# Substitutions in a minibinder against a Sneathiella PAS domain protein

The starting design is a 69-residue helical minibinder that lays its first helix against a PAS domain-containing protein from Sneathiella. All structures and binding outcomes here are computed, and none has been tested by experiment.

Target sequence: MDLRIVEEEDRSDNFKKVFRLEVTSQDDFRTAAVRNLYFWWEGFQPALPKREDFDISRHWATAPSLYLIEVVGPGNYIYRLNGEAVVDIVGASLRGHEISATSPLPELRRLADYFDTIVAGGKCRRCTGIVDVSADKARNFESVDCPLADAAGEIRFILGAIALIE

Starting binder sequence: HIDYPEMDLIVIGFFEVFLDKADAVGDEEEGLEYARERLLEELEDNGYSEEFIELALEALEKKIRKAMQ

The two are predicted to dock like this:
Amino acid sequence: MDLRIVEEEDRSDNFKKVFRLEVTSQDDFRTAAVRNLYFWWEGFQPALPKREDFDISRHWATAPSLYLIEVVGPGNYIYRLNGEAVVDIVGASLRGHEISATSPLPELRRLADYFDTIVAGGKCRRCTGIVDVSADKARNFESVDCPLADAAGEIRFILGAIALIE
Amino acid sequence: HIDYPEMDLIVIGFFEVFLDKADAVGDEEEGLEYARERLLEELEDNGYSEEFIELALEALEKKIRKAMQ
């Protein structure tokens, strides 16, 4: 296991620690929202699901914890959608925000690099760590990020879920 | 008896369904119609009462209409 601790000295957001990990099975997850998304994605293997294979109305109970990221190209991503619970955890709506390997913000450069590993590997990865959700209340979180293909088989989206543990 | 906390969770979930559909088709009214239809179908399939369904549909539409202003 790679226990690379990422302590973000120059972070401008509310995430205090982020560990970027492999997914072994749905048993890696502590929350229904994250586990259920991974379980859905895993059910397509060895094929990748497509964006249109995800019927959000069948996932309405966990939909507020979901976010959708468009793959623009290597090192270049855009948030398409952020669920209401995602906004509550992150502290702002990120819809339309760019995630770039050339961003002046180091946390966004590292996030773009992380997404590049998902696109290159063609499989989910996960995060866990510590986030301040309000009034400096530190909470544990987990997330999963799952690649989706287009009709041509190219990875065009990353569908993710994030939730507070406990 | 109406479980309002449960209804709130359902409405919040189907609001996300609205946002996804409205974004996909570029039309908020079409998104609203879709989310209403899917909410109705889901609640009927799971045996919710007609009263609960009516209140949930009203709450969803109110939330969506407020967001469209």

Along binder helix 1, I10 and F14 lie against target W60, I12 and E16 meet target P64, and V17 rests on target I56 and S57. Farther along, D20 forms a salt bridge with target R51, and D23 with target R80 and R95. From the other helices, binder R38, E42 and K63 reach target S57, W60 and E84, respectively.

Each variant is built on and compared with the baseline, the best design so far.

## I12K

This variant is predicted to bind better and becomes the baseline. Isoleucine rested on target P64, whereas lysine only grazes P64 and E84. A positive charge may suit a spot where target E84 lies close to the likewise negative binder E16. Contacts also shift elsewhere, with binder E42 trading its hydrogen bond to target W60 for a salt bridge to R58, so the cause is uncertain.

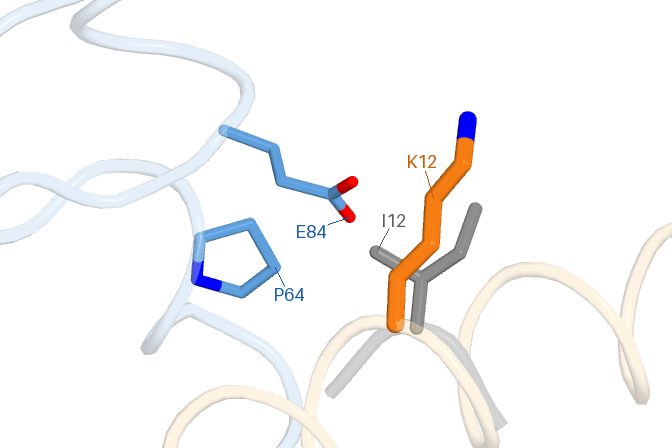
I12K near target P64 and E84, with the old side chain gray, the new one orange and target residues blue. Here and below, any dashes link polar atoms that lie close in one sampled model; the text counts only contacts that most of the models share.

## F14L

The predicted effect is strongly negative. Phenylalanine lay against target W60, and with leucine the binder cannot be placed reliably on the target. Leucine is still hydrophobic, which suggests that the tryptophan needs a larger or flatter partner.

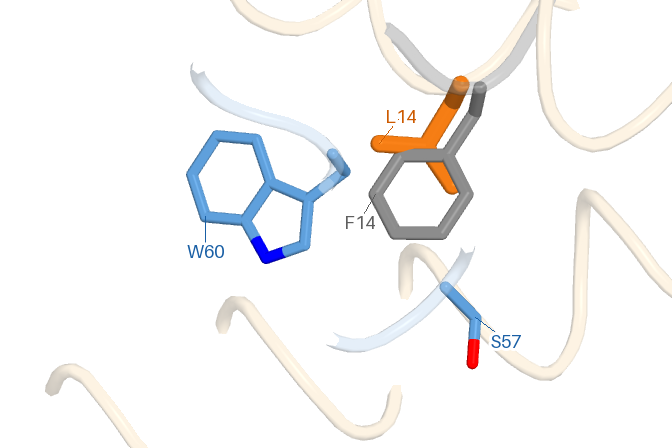
F14L with target S57 and W60.

## L9Y

With tyrosine at this helix 1 position, the design is predicted to bind better. Leucine made no consistent target contact. Tyrosine reaches target W60 and A61 and hydrogen-bonds to the A61 backbone, so both its ring and its hydroxyl appear useful. L9Y joins I12K in the baseline.

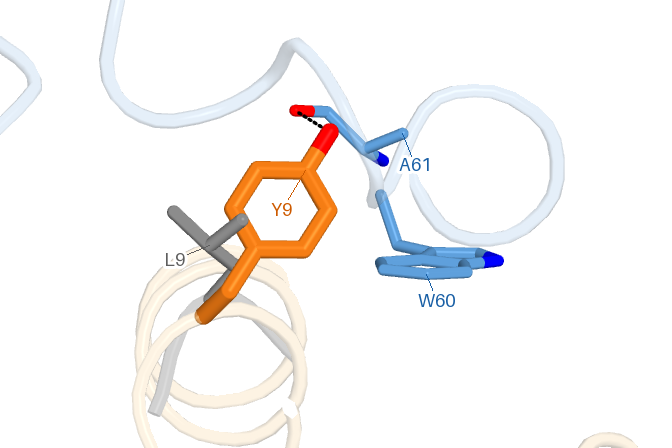
L9Y with target W60 and A61.

## F14I

This variant is predicted to bind far worse. Once the ring facing target W60 is removed, there is again no dependable binding pose. Two aliphatic replacements have now fared alike, so hydrophobicity alone seems insufficient, and F14 stays.

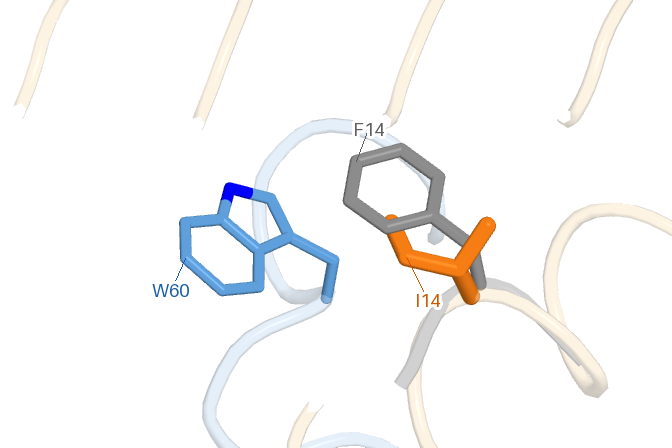
F14I beside target W60.

## G13A

Predicted binding is essentially unchanged. Glycine, in helix 1, only brushes target W60, A63 and P64, while the alanine methyl settles against W60 and P64. Neighboring contacts are both gained and lost, with binder Y9 moving off target W60, so the effects may cancel. The baseline keeps glycine.

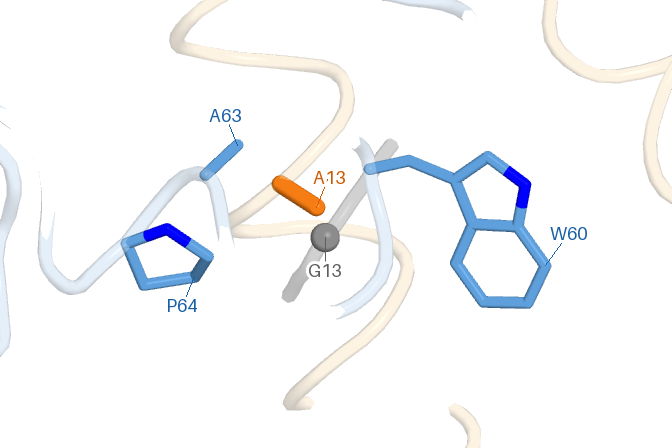
G13A with target W60, A63 and P64.

## F15L

Here the predicted effect is negative. Binder F15 leaned on target E84, but leucine holds no lasting contact, and the salt bridge from binder K63 to E84 also disappears. The larger ring may help organize this edge of the interface, and it is retained.

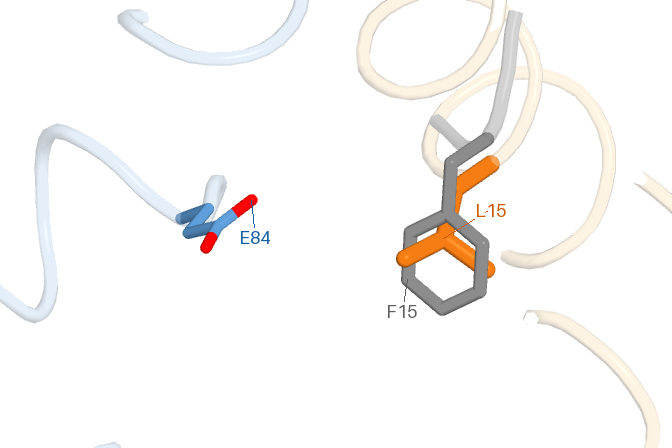
F15L near target E84.

## F15L/D23I

The pair is predicted to bind far worse. This time L15 does contact target E84, but I23 cannot make the aspartate's salt bridges to target R80 and R95. Binder Y9 also loses its hold on target W60 and A61. Because F15L alone costs less, the extra penalty probably comes from placing a nonpolar side chain beside the arginines.

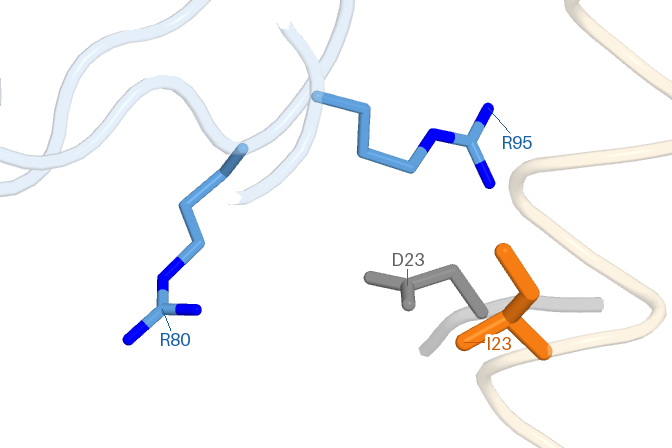
D23I with target R80 and R95.

## F14S/E16D

The predicted effect is large and negative, and no reliable pose emerges. Serine removes the ring that met target W60. Aspartate shortens a side chain that lay along target A63, P64 and G83 and hydrogen-bonded to the E84 backbone. The earlier F14 variants suggest that F14S could suffice for the loss, leaving the effect of E16D unknown.

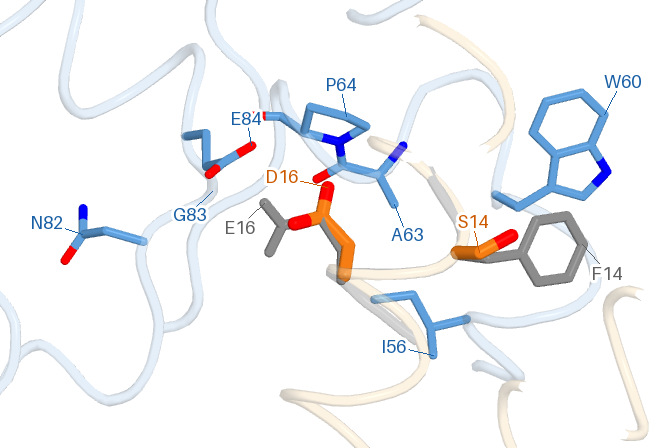
F14S/E16D overlaid on the baseline pose, with target I56, W60, A63, P64, N82, G83 and E84.

## L19A

This substitution is predicted to bind far better and is carried forward. Leucine had no stable target contact, and alanine only skims target L81. One helical turn away, binder D23 gains a salt bridge to target R51, while binder F15 leaves target E84. A smaller side chain may let helix 1 seat more comfortably, though the contacts do not fully explain so large a gain.

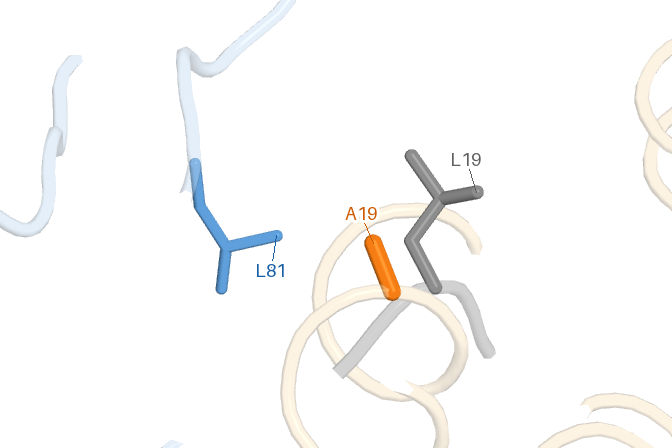
L19A beside target L81.

## Y9Q

With glutamine, the design is predicted to bind worse. Tyrosine's packing against target W60 and A61 and its backbone hydrogen bond give way to a glancing contact with W60. Glutamine can form hydrogen bonds, but it presumably lacks the reach and flat surface needed here.

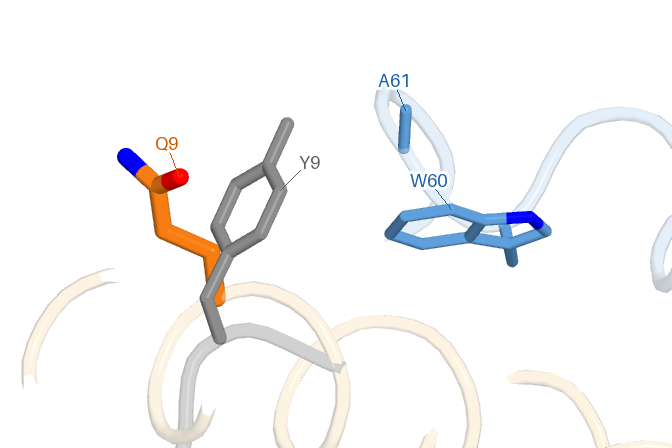
Y9Q with target W60 and A61.

## Y9Q/D23S

Together these have a strongly negative predicted effect. Q9 has no regular partner on the target. S23 hydrogen-bonds to target R95 but gives up the aspartate's salt bridges to R51 and R80 and its contact with L81. The drop exceeds that of Y9Q alone, suggesting that a neutral hydroxyl is a poor substitute for the charge.

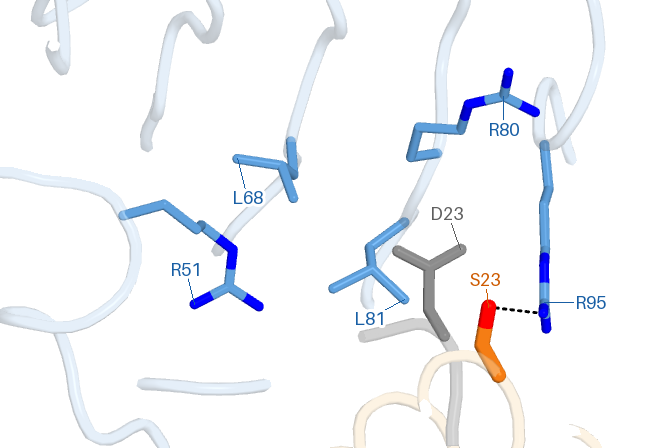
D23S among target R51, L68, R80, L81 and R95.

## D20Y/A35S

The predicted effect is positive, and both substitutions enter the baseline. Binder D20 paired with target R51 and touched I56 and L81. Tyrosine gives up that salt bridge but covers a hydrophobic patch of target I56, L68, L81 and L159.

Position 35, in binder helix 2, has no persistent target contact before or after, although its neighbor Y34 gains a hydrogen bond to target D55. Burying the patch is a plausible explanation, but neither substitution is tested alone.

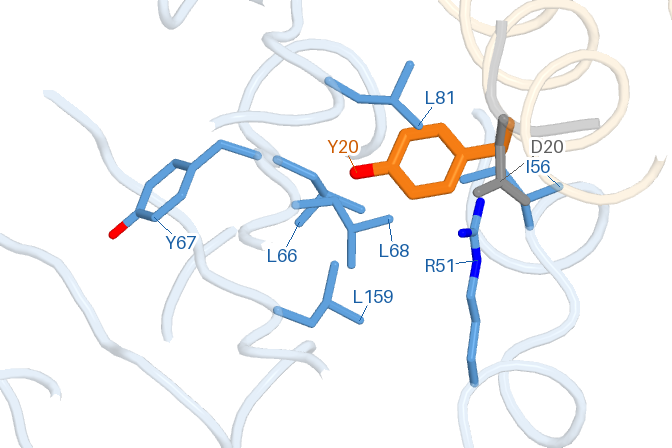
D20Y among target R51, I56, L66, Y67, L68, L81 and L159.

## G13V/D23T

This variant is predicted to bind far worse. Valine presses on target W60 and P64 where glycine hardly touched, and threonine loses the salt bridges to target R51 and R80. The binder shifts, and its Y9 and V17 both come off target W60. Crowding at position 13 and lost charge at position 23 may both contribute.

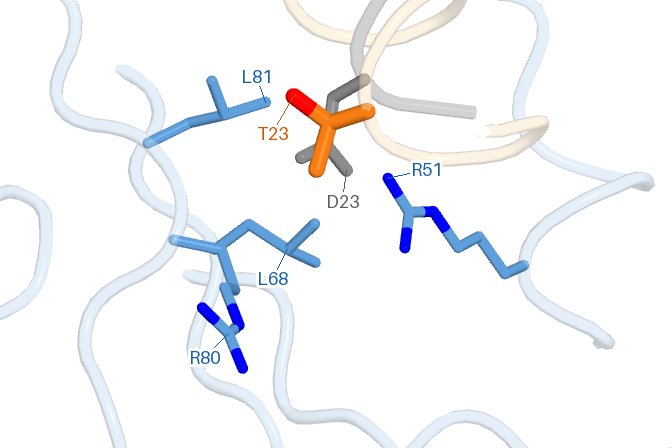
D23T with target R51, L68, R80 and L81.

## Y20W/E42F

The predicted effect is neutral, so the baseline stands. Tryptophan keeps tyrosine's partners and adds target F54 and L66, while F42 in helix 2 meets target W60 as glutamate did. However, binder Y9 loses its hydrogen bond to target A61, and binder K12 loses the salt bridge it has by now formed with target E84. These losses may offset the wider packing.

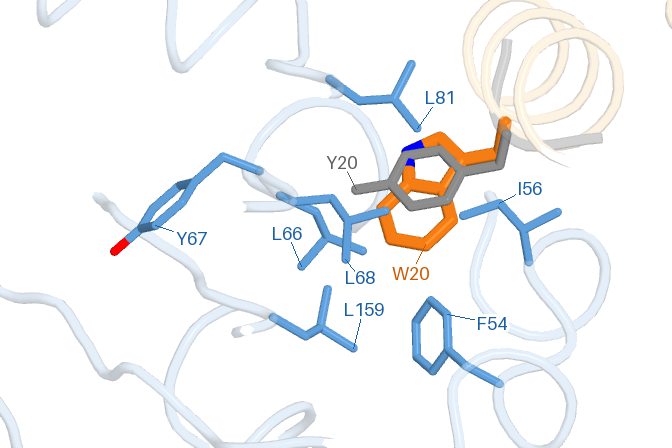
Y20W among target F54, I56, L66, Y67, L68, L81 and L159.

## V17S/K63R

This pair is predicted to bind worse. Valine fitted against target I56, S57 and W60, whereas serine scarcely reaches I56 and S57. In helix 3, arginine preserves lysine's salt bridge to target E84. Lost nonpolar packing at position 17 is therefore the likelier cause, though it is not isolated.

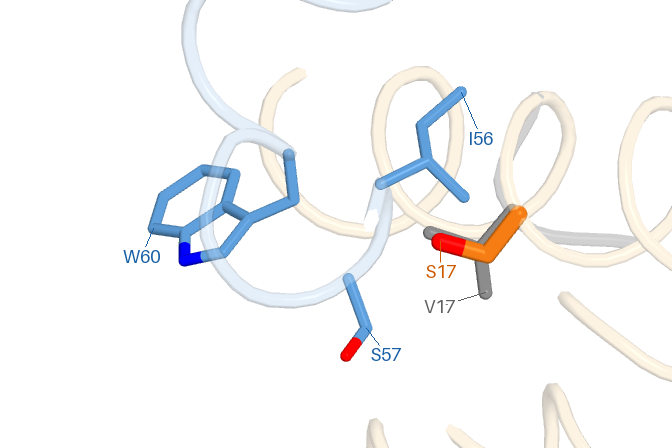
V17S with target I56, S57 and W60.

## A24E

Predicted binding stays about the same, and alanine is kept. Either side chain at this helix 1 position makes only marginal contact with target R51. Glutamate forms no salt bridge, so a nearby opposite charge is apparently not enough.

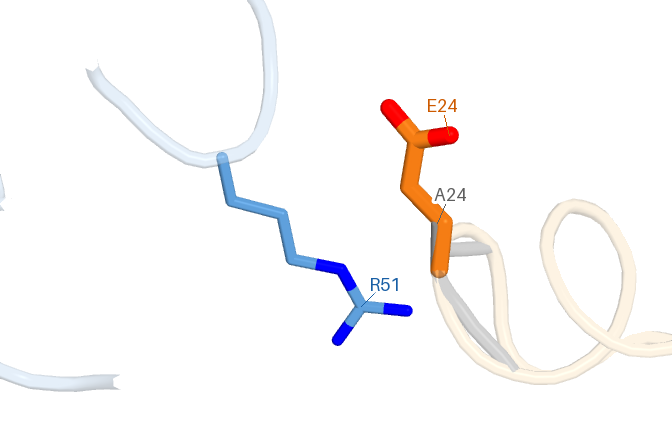
A24E near target R51.

## The final design

The best design carries L9Y/I12K/L19A/D20Y/A35S. It is predicted to bind far better than the start, and its interface is modelled with confidence.

Final binder sequence: HIDYPEMDYIVKGFFEVFAYKADAVGDEEEGLEYSRERLLEELEDNGYSEEFIELALEALEKKIRKAMQ

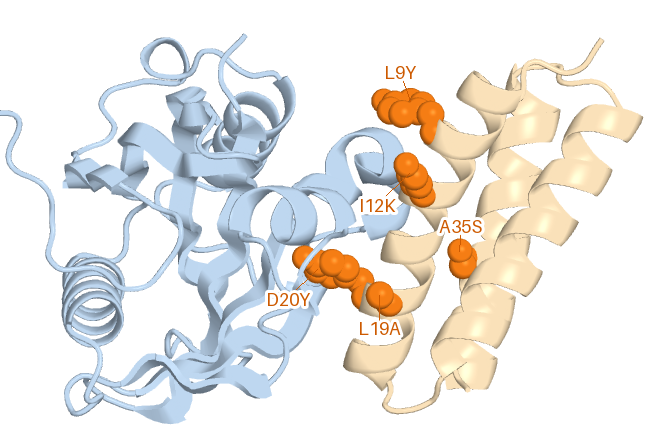
The final complex, with the target pale blue, the binder pale orange and side chains that differ from the start as orange spheres.

## What this target wants from a binder

The predictions favor a helix that surrounds target W60 with aromatic and nonpolar side chains. On the binder, these are phenylalanine at 14, tyrosine at 9, which also bonds to the target A61 backbone, and the supporting I10 and V17. An aromatic residue at binder position 20 appears to suit the patch of target I56, L68, L81 and L159, and alanine is strongly preferred to leucine at binder position 19.

Around this core, the favored charges complement the target. Binder D23 pairs with target R51 and R80, and positive side chains at binder positions 12 and 63 meet target E84, whose backbone bonds to binder E16.

The predictions argue against replacing the rings at binder positions 9, 14 or 15 with smaller side chains, and against neutralizing position 23. With less certainty, they also disfavor a small polar residue at 17 and a branched one at 13.